Substitutions in a minibinder against Pneumocystis TRM112

The target is the multifunctional methyltransferase subunit TRM112 from Pneumocystis.

Target sequence: MKLLTANFLQCVVKKCQSNSKSYPLKFENVHIVQKTLDFNPEFLLNIISRVDWKAFILTLEELFGKVTIPYEKPELTIDEVDLLQELHKLLIETQVMEGNLICRNCNHIYPIKEGIPNFLLSEYEI

Starting binder sequence: QNSKYSLTKRNIDFIIMFFGIPGYKPSKKAKRLLKEFKIYVKLAKNDKKAYIKLMKIFNALLKLA

Here is the predicted structure of the unmutated complex.
């Protein structure tokens, strides 16, 4: 699962969804890989306009203990190649293969297996 | 019966946006799954079996994203 994808995930429990702790989800016990993928600046510029930057910064701090990008979302153009390449590395090439996503409000666990988060809840919870 | 669970607007909007965003070229599989996703988003509001199918489609689309 790309870190980009995680930025758009929220708890699927209806009662949590009005609570700010339902987003972003917390990573736990993760296995992260770096995958080399083609740099696509058109895609990246368009998707970055949709990224919740505060949640992205929190994710980077929790996963790596450091942040290598600006704490506030900059205005980005095609000419900012170095920053776009760093964002490509972090959002696209940084992938969680195993671990858990956890709701900070209800503590519900969404397992990640083979890079795929599972939001299909068990029949015991329906 | 109504599920206690639903996709949020954030999750739904991501799927629709990601597979339609400029610079992304979705596969034939992704286009088919997106079409089914839009149908089941509506059906799952009041149908537990439709919700389960929606979540399977959602997980499949997340694998492609």
């Amino acid at each position: 699962m790309k870190l980009l994808t995680a930025n758009f995930l929220q708890c699927v429990v209806k009662k949590c969804q009005s609570n700010s702790k339902s987003y972003p989800l917390k990573f736990e016990n993760v296995h992260i890989v770096q995958k080399t993928l083609d740099f696509n600046p058109e895609f990246l510029l368009n998707i970055i306009s949709r990224v919740d930057w505060k949640a992205f910064i929190l994710t980077l701090e929790e996963l790596f203990g450091k942040v290598t990008i600006p704490y506030e979302k900059p205005e980005l153009t095609i000419d900012e190649v170095d920053l776009l390449q760093e964002l490509h590395k972090l959002l696209i090439e940084t992938q969680v293969m195993e671990g858990n996503l956890i709701c900070r409000n209800c503590n519900h666990i969404y397992p990640i297996k083979e890079g795929i988060p599972n939001f299909l809840l068990s029949e015991y919870e329906i | 019966q109504n599920s206690k669970y639903s996709l949020t607007k954030r999750n739904i909007d991501f799927i629709i946006m990601f597979f339609g965003i400029p610079g992304y070229k979705p596969s034939k599989k992704a286009k088919r799954l997106l079409k089914e996703f839009k149908i089941y988003v509506k059906l799952a509001k009041n149908d537990k079996k439709a919700y389960i199918k929606l979540m399977k489609i959602f997980n499949a689309l997340l694998k492609l994203a």

All structures and outcomes here are computed by a prediction model rather than measured, and real binding may differ.

Problem: In round 1, the starting binder is the incumbent, the best design so far. What does R10H do in its first helix?

Solution: Predicted binding is about the same, so the incumbent stays. Arginine lies against target F8, Q10 and Y23 and hydrogen-bonds to Q10. Histidine still touches Q10 and Y23 but bonds to the F8 backbone instead, apparently an even trade.

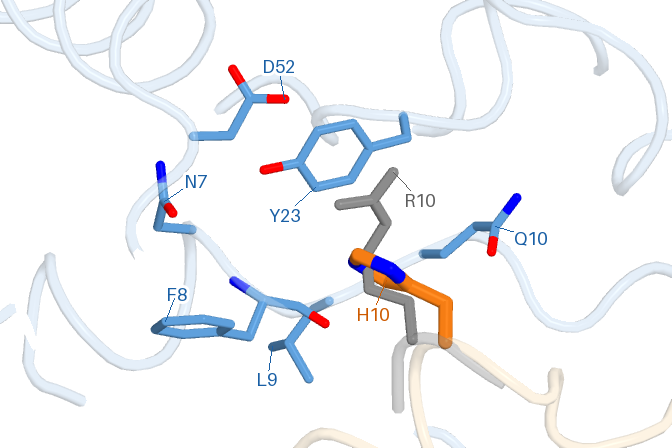
Binder R10H near target F8, Q10 and Y23, with the old side chain gray, the new one orange and target residues blue. In every panel, a dashed line is a polar contact in that particular model; the text follows the consensus of the predictions, so the two can differ.

Problem: Round 2 tries K4R in the binder's opening loop. How does it fare?

Solution: The prediction is essentially unchanged, and K4 stays. Either residue makes a backbone-to-backbone hydrogen bond with target K14, a contact that needs no particular side chain.

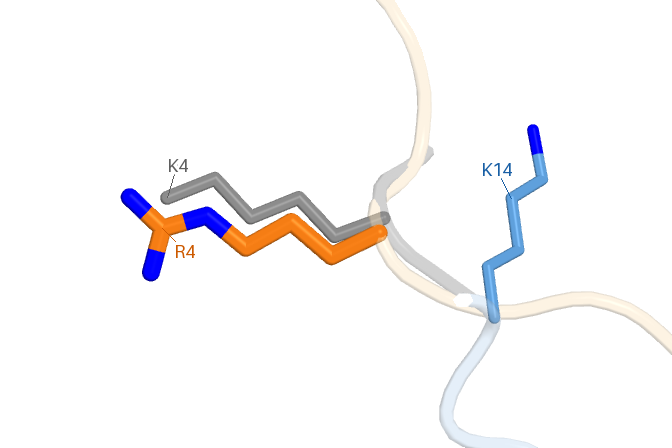
Binder K4R beside target K14.

Problem: What follows from S6K, in the same loop, in round 3?

Solution: Predicted affinity holds level, and lysine is not adopted. Like serine, it rests against target K14 and uses its backbone to hydrogen-bond with target V12 and Q17. The longer side chain finds no new partner.

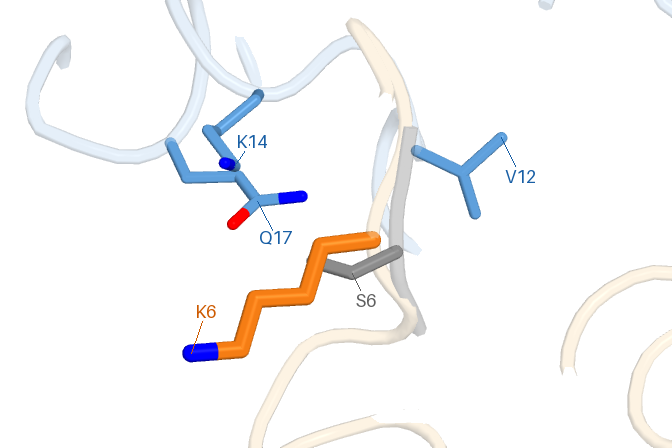
Binder S6K with target V12, K14 and Q17.

Problem: Round 4 tests S6R. What happens?

Solution: This is a predicted gain, and S6R enters the incumbent. Arginine retains serine's contacts with target V12, K14 and Q17, although it brings a positive charge close to that of K14. Elsewhere, binder N59 meets target L120, while binder M55 leaves it and binder T8 loses its hydrogen bond to target Q10. These shifts do not clearly explain the gain, and since lysine gave none, charge alone is an unlikely cause.

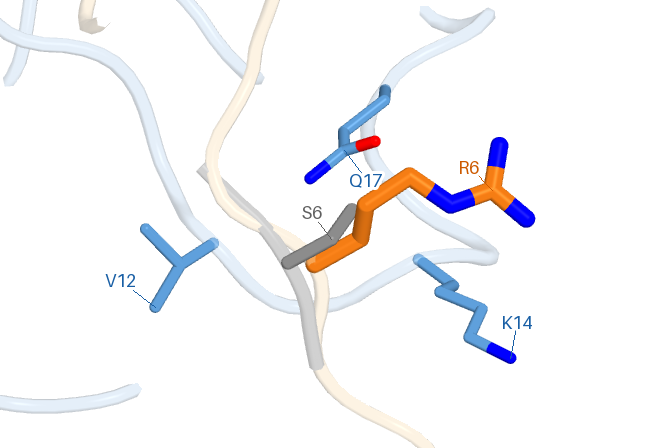
Binder S6R with target V12, K14 and Q17.

Problem: How does L62Q, in the binder's third helix, compare in round 5?

Solution: Predicted binding is weaker, so L62 remains. Leucine nestles against target L9 and F119, whereas glutamine leaves both and touches P117. Hydrogen bonds appear elsewhere, from binder R6 to target Q17 and binder R10 to target N7, but they seem not to compensate for a polar amide on a hydrophobic patch.

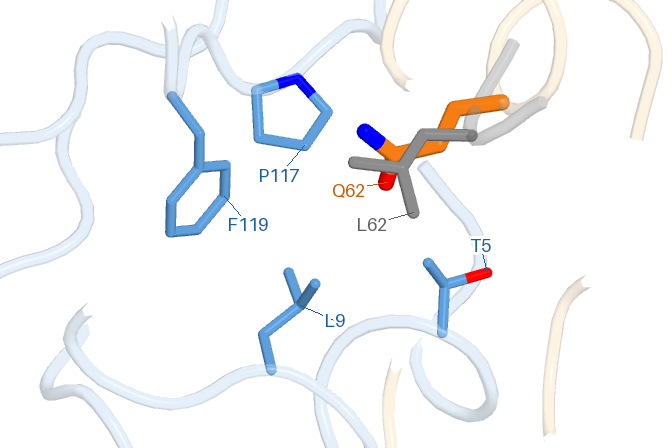
Binder L62Q near target L9, P117 and F119.

Problem: Round 6 makes I52K, also in the third helix. What is the effect?

Solution: The two designs are about level in the prediction, and I52 is retained. Isoleucine touches target I126, while lysine lies along neighboring E125 without forming a salt bridge. The hydrophobic contact at the target's chain end appears dispensable.

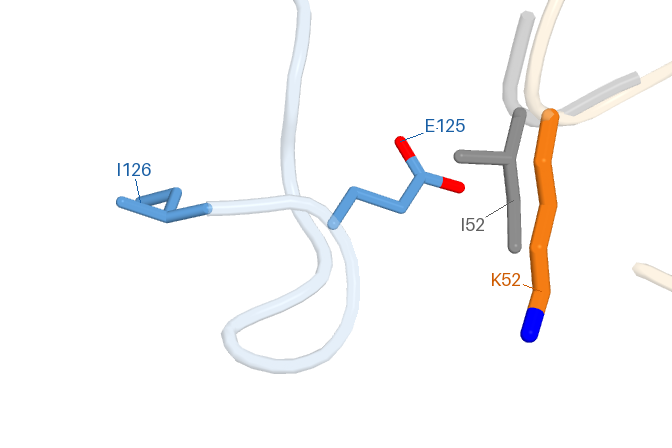
Binder I52K beside target E125 and I126.

Problem: In round 7, F14Y adds a hydroxyl to a ring in the binder's first helix. What results?

Solution: The result is a large predicted loss, and F14 stays. Both rings sit against target T5 and F8, and tyrosine even hydrogen-bonds to T5. However, binder L62 loses contact with target F119. The hydroxyl may crowd a snug site or be costly to remove from water, so an added hydrogen bond need not help.

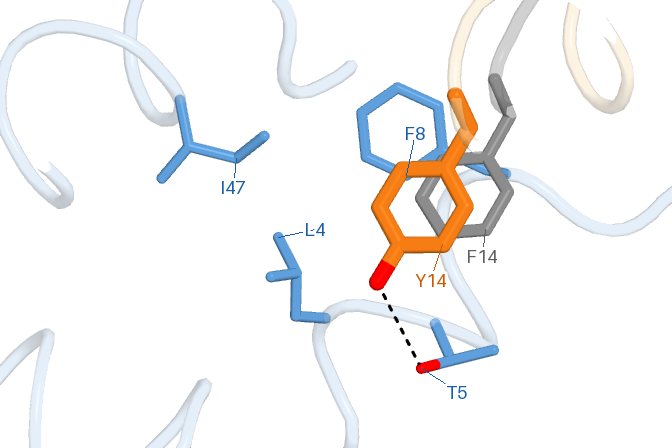
Binder F14Y among target L4, T5, F8 and I47.

Problem: What does G23N do in round 8, in the loop after the binder's first helix?

Solution: The variant is predicted to bind much worse and is dropped. Glycine's backbone hydrogen bond to target N40 gives way to a bond from asparagine to target E42. Binder I21 and P22 also lose their contact with target N46, and binder Y24 with target F43. Glycine permits backbone shapes that other residues resist, and this loop probably needs one to lie against the target.

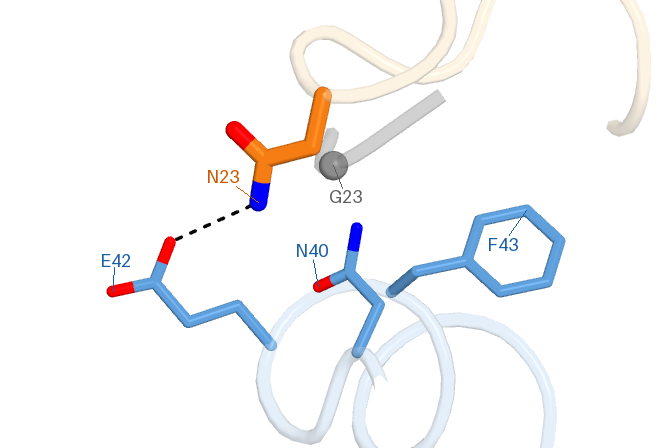
Binder G23N near target N40, E42 and F43.

Problem: Round 9 reverses a charge in the binder's third helix with K48E. What changes?

Solution: Predicted affinity hardly moves, and K48 is kept. Lysine touches target I126 and hydrogen-bonds to its backbone, while glutamate only grazes target Y124. As in round 6, contact with the target's last residue seems to matter little.

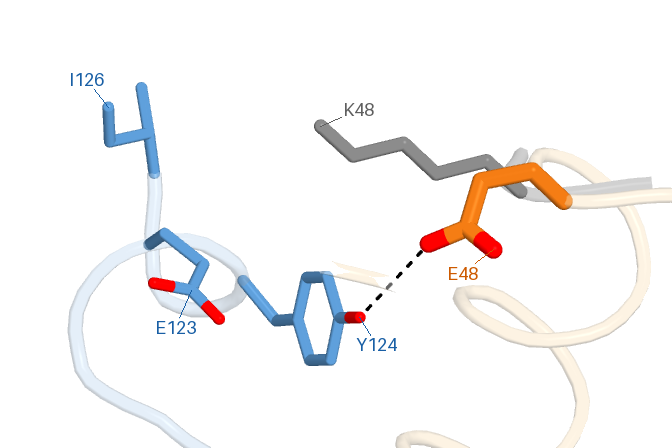
Binder K48E near target E123, Y124 and I126.

Problem: How does F58A, further along that helix, fare in round 10?

Solution: It comes out far behind in the prediction, so F58 remains. Phenylalanine presses against target F119, whereas alanine makes no lasting contact with the target. Removing the ring probably leaves a gap in the same hydrophobic patch that binder L62 covers.

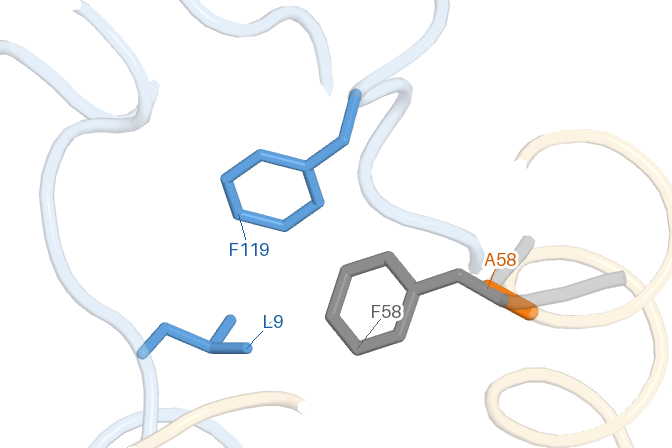
Binder F58A near target L9 and F119.

Problem: Round 11 places M17Y in the binder's first helix. What is the outcome?

Solution: Predicted affinity is lower, and the incumbent keeps M17. Methionine fits against target F8, I47 and R50. Tyrosine holds on to I47 and R50 and hydrogen-bonds to the target N46 backbone, but gives up F8. A flexible nonpolar chain seems to suit this space better than a rigid ring.

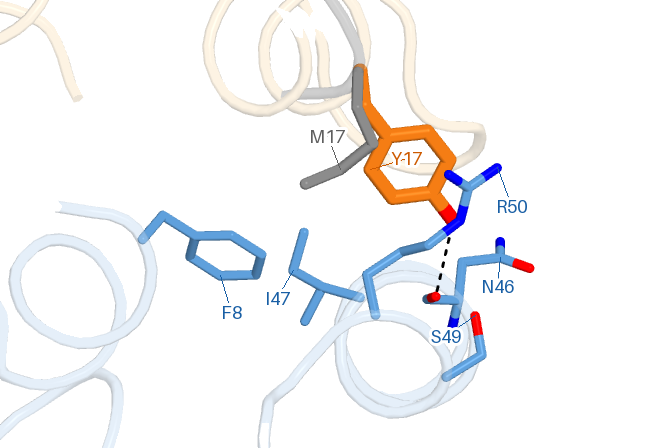
Binder M17Y among target F8, N46, I47 and R50.

Problem: What does I52W do in round 12?

Solution: There is no clear predicted change, and I52 stays. Tryptophan preserves isoleucine's contact with target I126 and spreads across L120, L121, S122 and E123. With isoleucine, lysine and tryptophan all faring alike, covering more surface here appears to add little.

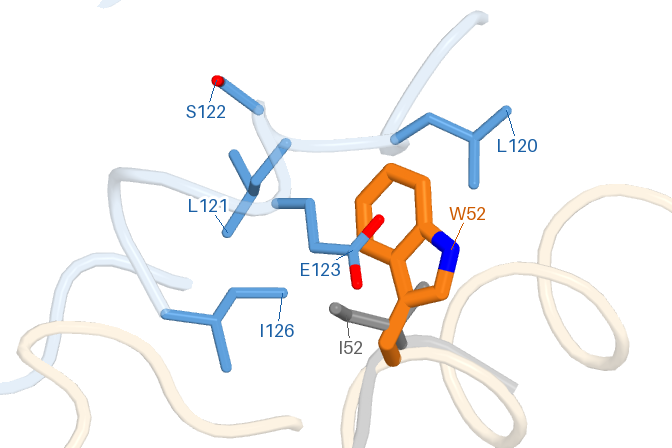
Binder I52W with target L120, L121, S122, E123 and I126.

Problem: Round 13 introduces I21S in the loop after the binder's first helix. How does it compare?

Solution: Binding is predicted to be about equal, so the incumbent stands. Isoleucine touches target F43, N46 and I47. Serine keeps F43, loses I47 and hydrogen-bonds to N46, while binder P22 picks up target E42. The new contacts may offset the lost hydrophobic surface.

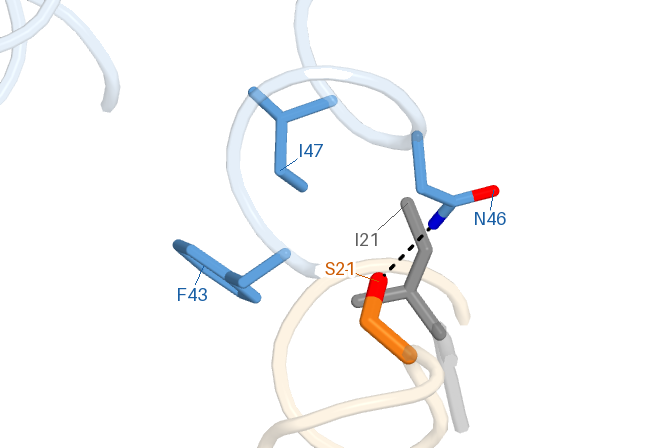
Binder I21S with target F43, N46 and I47.

Problem: In round 14, N11Q lengthens a side chain in the binder's first helix. What follows?

Solution: Predicted binding is stronger, and N11Q joins S6R in the incumbent. Asparagine hydrogen-bonds to the backbone of target Q10. Glutamine keeps that bond and also settles against target L9 and Q10. Its extra methylene group probably improves the fit while preserving the amide that the target backbone can pair with.

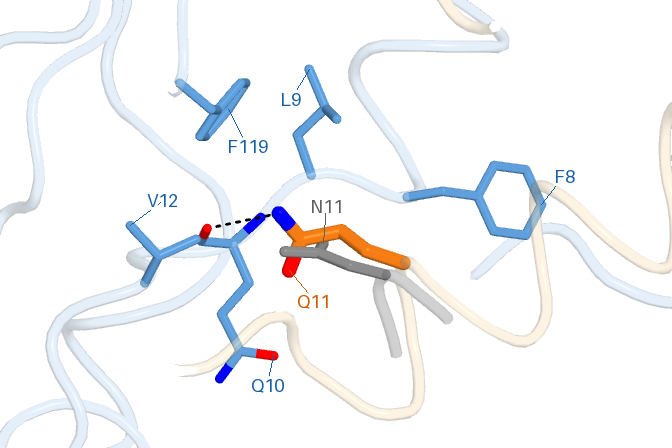
Binder N11Q near target F8, L9, Q10, V12 and F119.

Problem: What is the effect of M55R, in the binder's third helix, in round 15?

Solution: The prediction shows neither gain nor loss, and M55 is retained. Methionine lies against target F119 and L120. Arginine keeps L120, hydrogen-bonds to the F119 backbone and forms a salt bridge with target E125. Meanwhile, binder N59 trades its bond to target N118 for one to the P117 backbone. The new polar contacts may merely balance the lost nonpolar contact with F119.

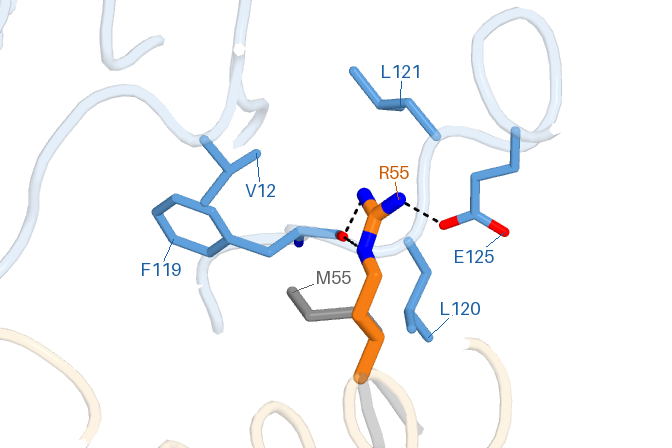
Binder M55R near target F119, L120 and E125.

Problem: Round 16 tries K56R at the next binder position. Does it matter?

Solution: Predicted affinity is much the same, so K56 stays. Both residues lean on target L120, presumably through the hydrocarbon stretch that they share.

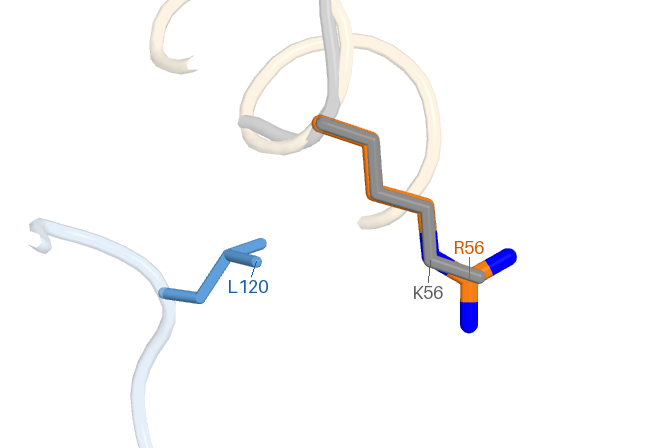
Binder K56R beside target L120.

Problem: How does A65V, at the binder's last residue, fare in round 17?

Solution: It roughly ties with the incumbent in the prediction and is not carried forward. Valine keeps alanine's backbone hydrogen bond to target K2 and adds contact with target T5, but binder L62 slips off target L9. The two changes may cancel.

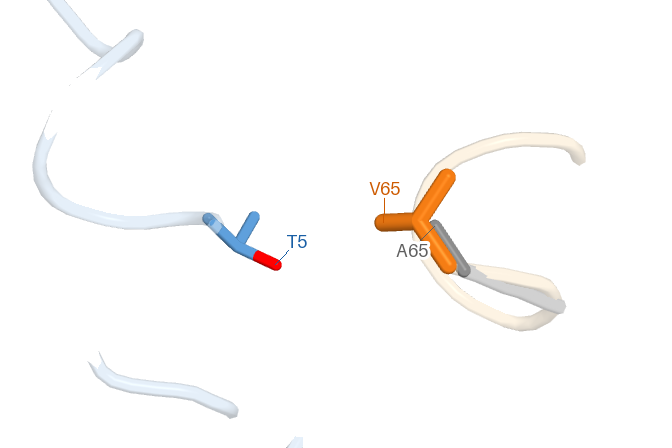
Binder A65V beside target T5.

Problem: Round 18 tests A65D at the same position. What happens?

Solution: The variant is predicted to bind far worse, and A65 remains. Despite their opposite charges, aspartate only brushes target K2, and the backbone hydrogen bond disappears. Binder L62 also loses both target L9 and F119. Since valine was tolerated, a charged group here probably unsettles the binder's end and the hydrophobic contacts next to it.

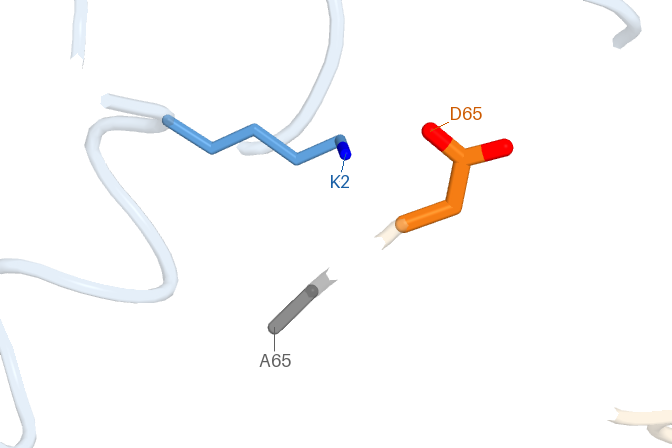
Binder A65D near target K2.

Problem: What does Q11Y do in the binder's first helix in round 19?

Solution: It comes out behind in the prediction, so Q11 is kept. Tyrosine preserves glutamine's contacts with target L9 and Q10, including the hydrogen bond, and also reaches V12 and F119. However, binder S3 and K4 lose their backbone bonds to target K14, and binder Y5 leaves target V12. The bulky ring seems to displace the binder's opening loop.

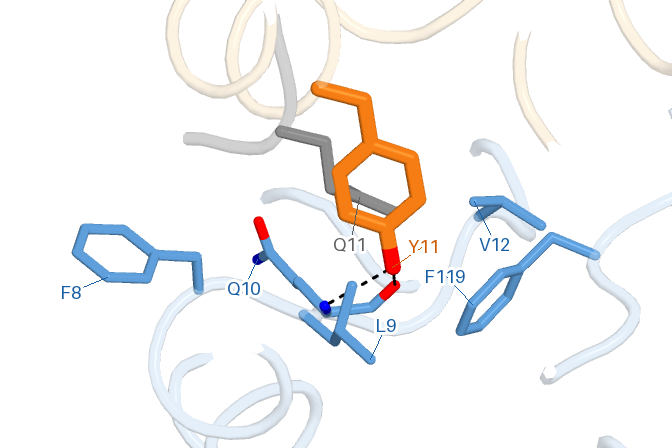
Binder Q11Y among target L9, Q10, V12 and F119.

The best design overall is S6R/N11Q. It shows a large predicted gain over the starting binder, and its interface is modelled with confidence.

Final binder sequence: QNSKYRLTKRQIDFIIMFFGIPGYKPSKKAKRLLKEFKIYVKLAKNDKKAYIKLMKIFNALLKLA

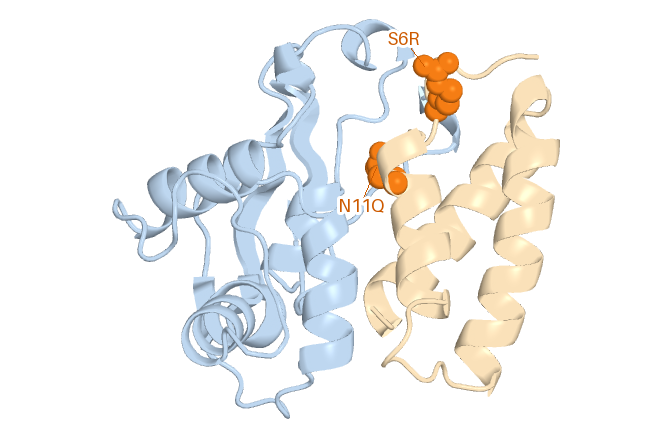
The whole final complex, with the target pale blue, the binder pale orange and the side chains that differ from the start as orange spheres.

The predictions favor a binder that covers the target's hydrophobic surface with closely fitting nonpolar side chains. That means phenylalanine at binder position 58 against target F119, leucine at 62 against target L9 and F119, phenylalanine at 14 against target T5 and F8, and methionine at 17 against target F8, I47 and R50.

Around this core, they favor glutamine at binder position 11, long enough to reach target L9 while bonding to the Q10 backbone. Arginine is preferred at binder position 6, in the loop that follows target V12, K14 and Q17. Its side chain hydrogen-bonds to Q17 in the final model, though the reason for its advantage remains uncertain. Binder position 23 does better with glycine, and 65 with a small nonpolar residue. Binder positions 4, 10, 21, 48, 52, 55 and 56 tolerate the alternatives tried, with no predicted benefit.

The substitutions the predictions argue against are tyrosine at binder positions 11, 14 or 17, alanine at 58, glutamine at 62, asparagine at 23 and aspartate at 65. Several of these add a hydrogen bond, but in the models that does not make up for disturbing the hydrophobic contacts or the loops beside them.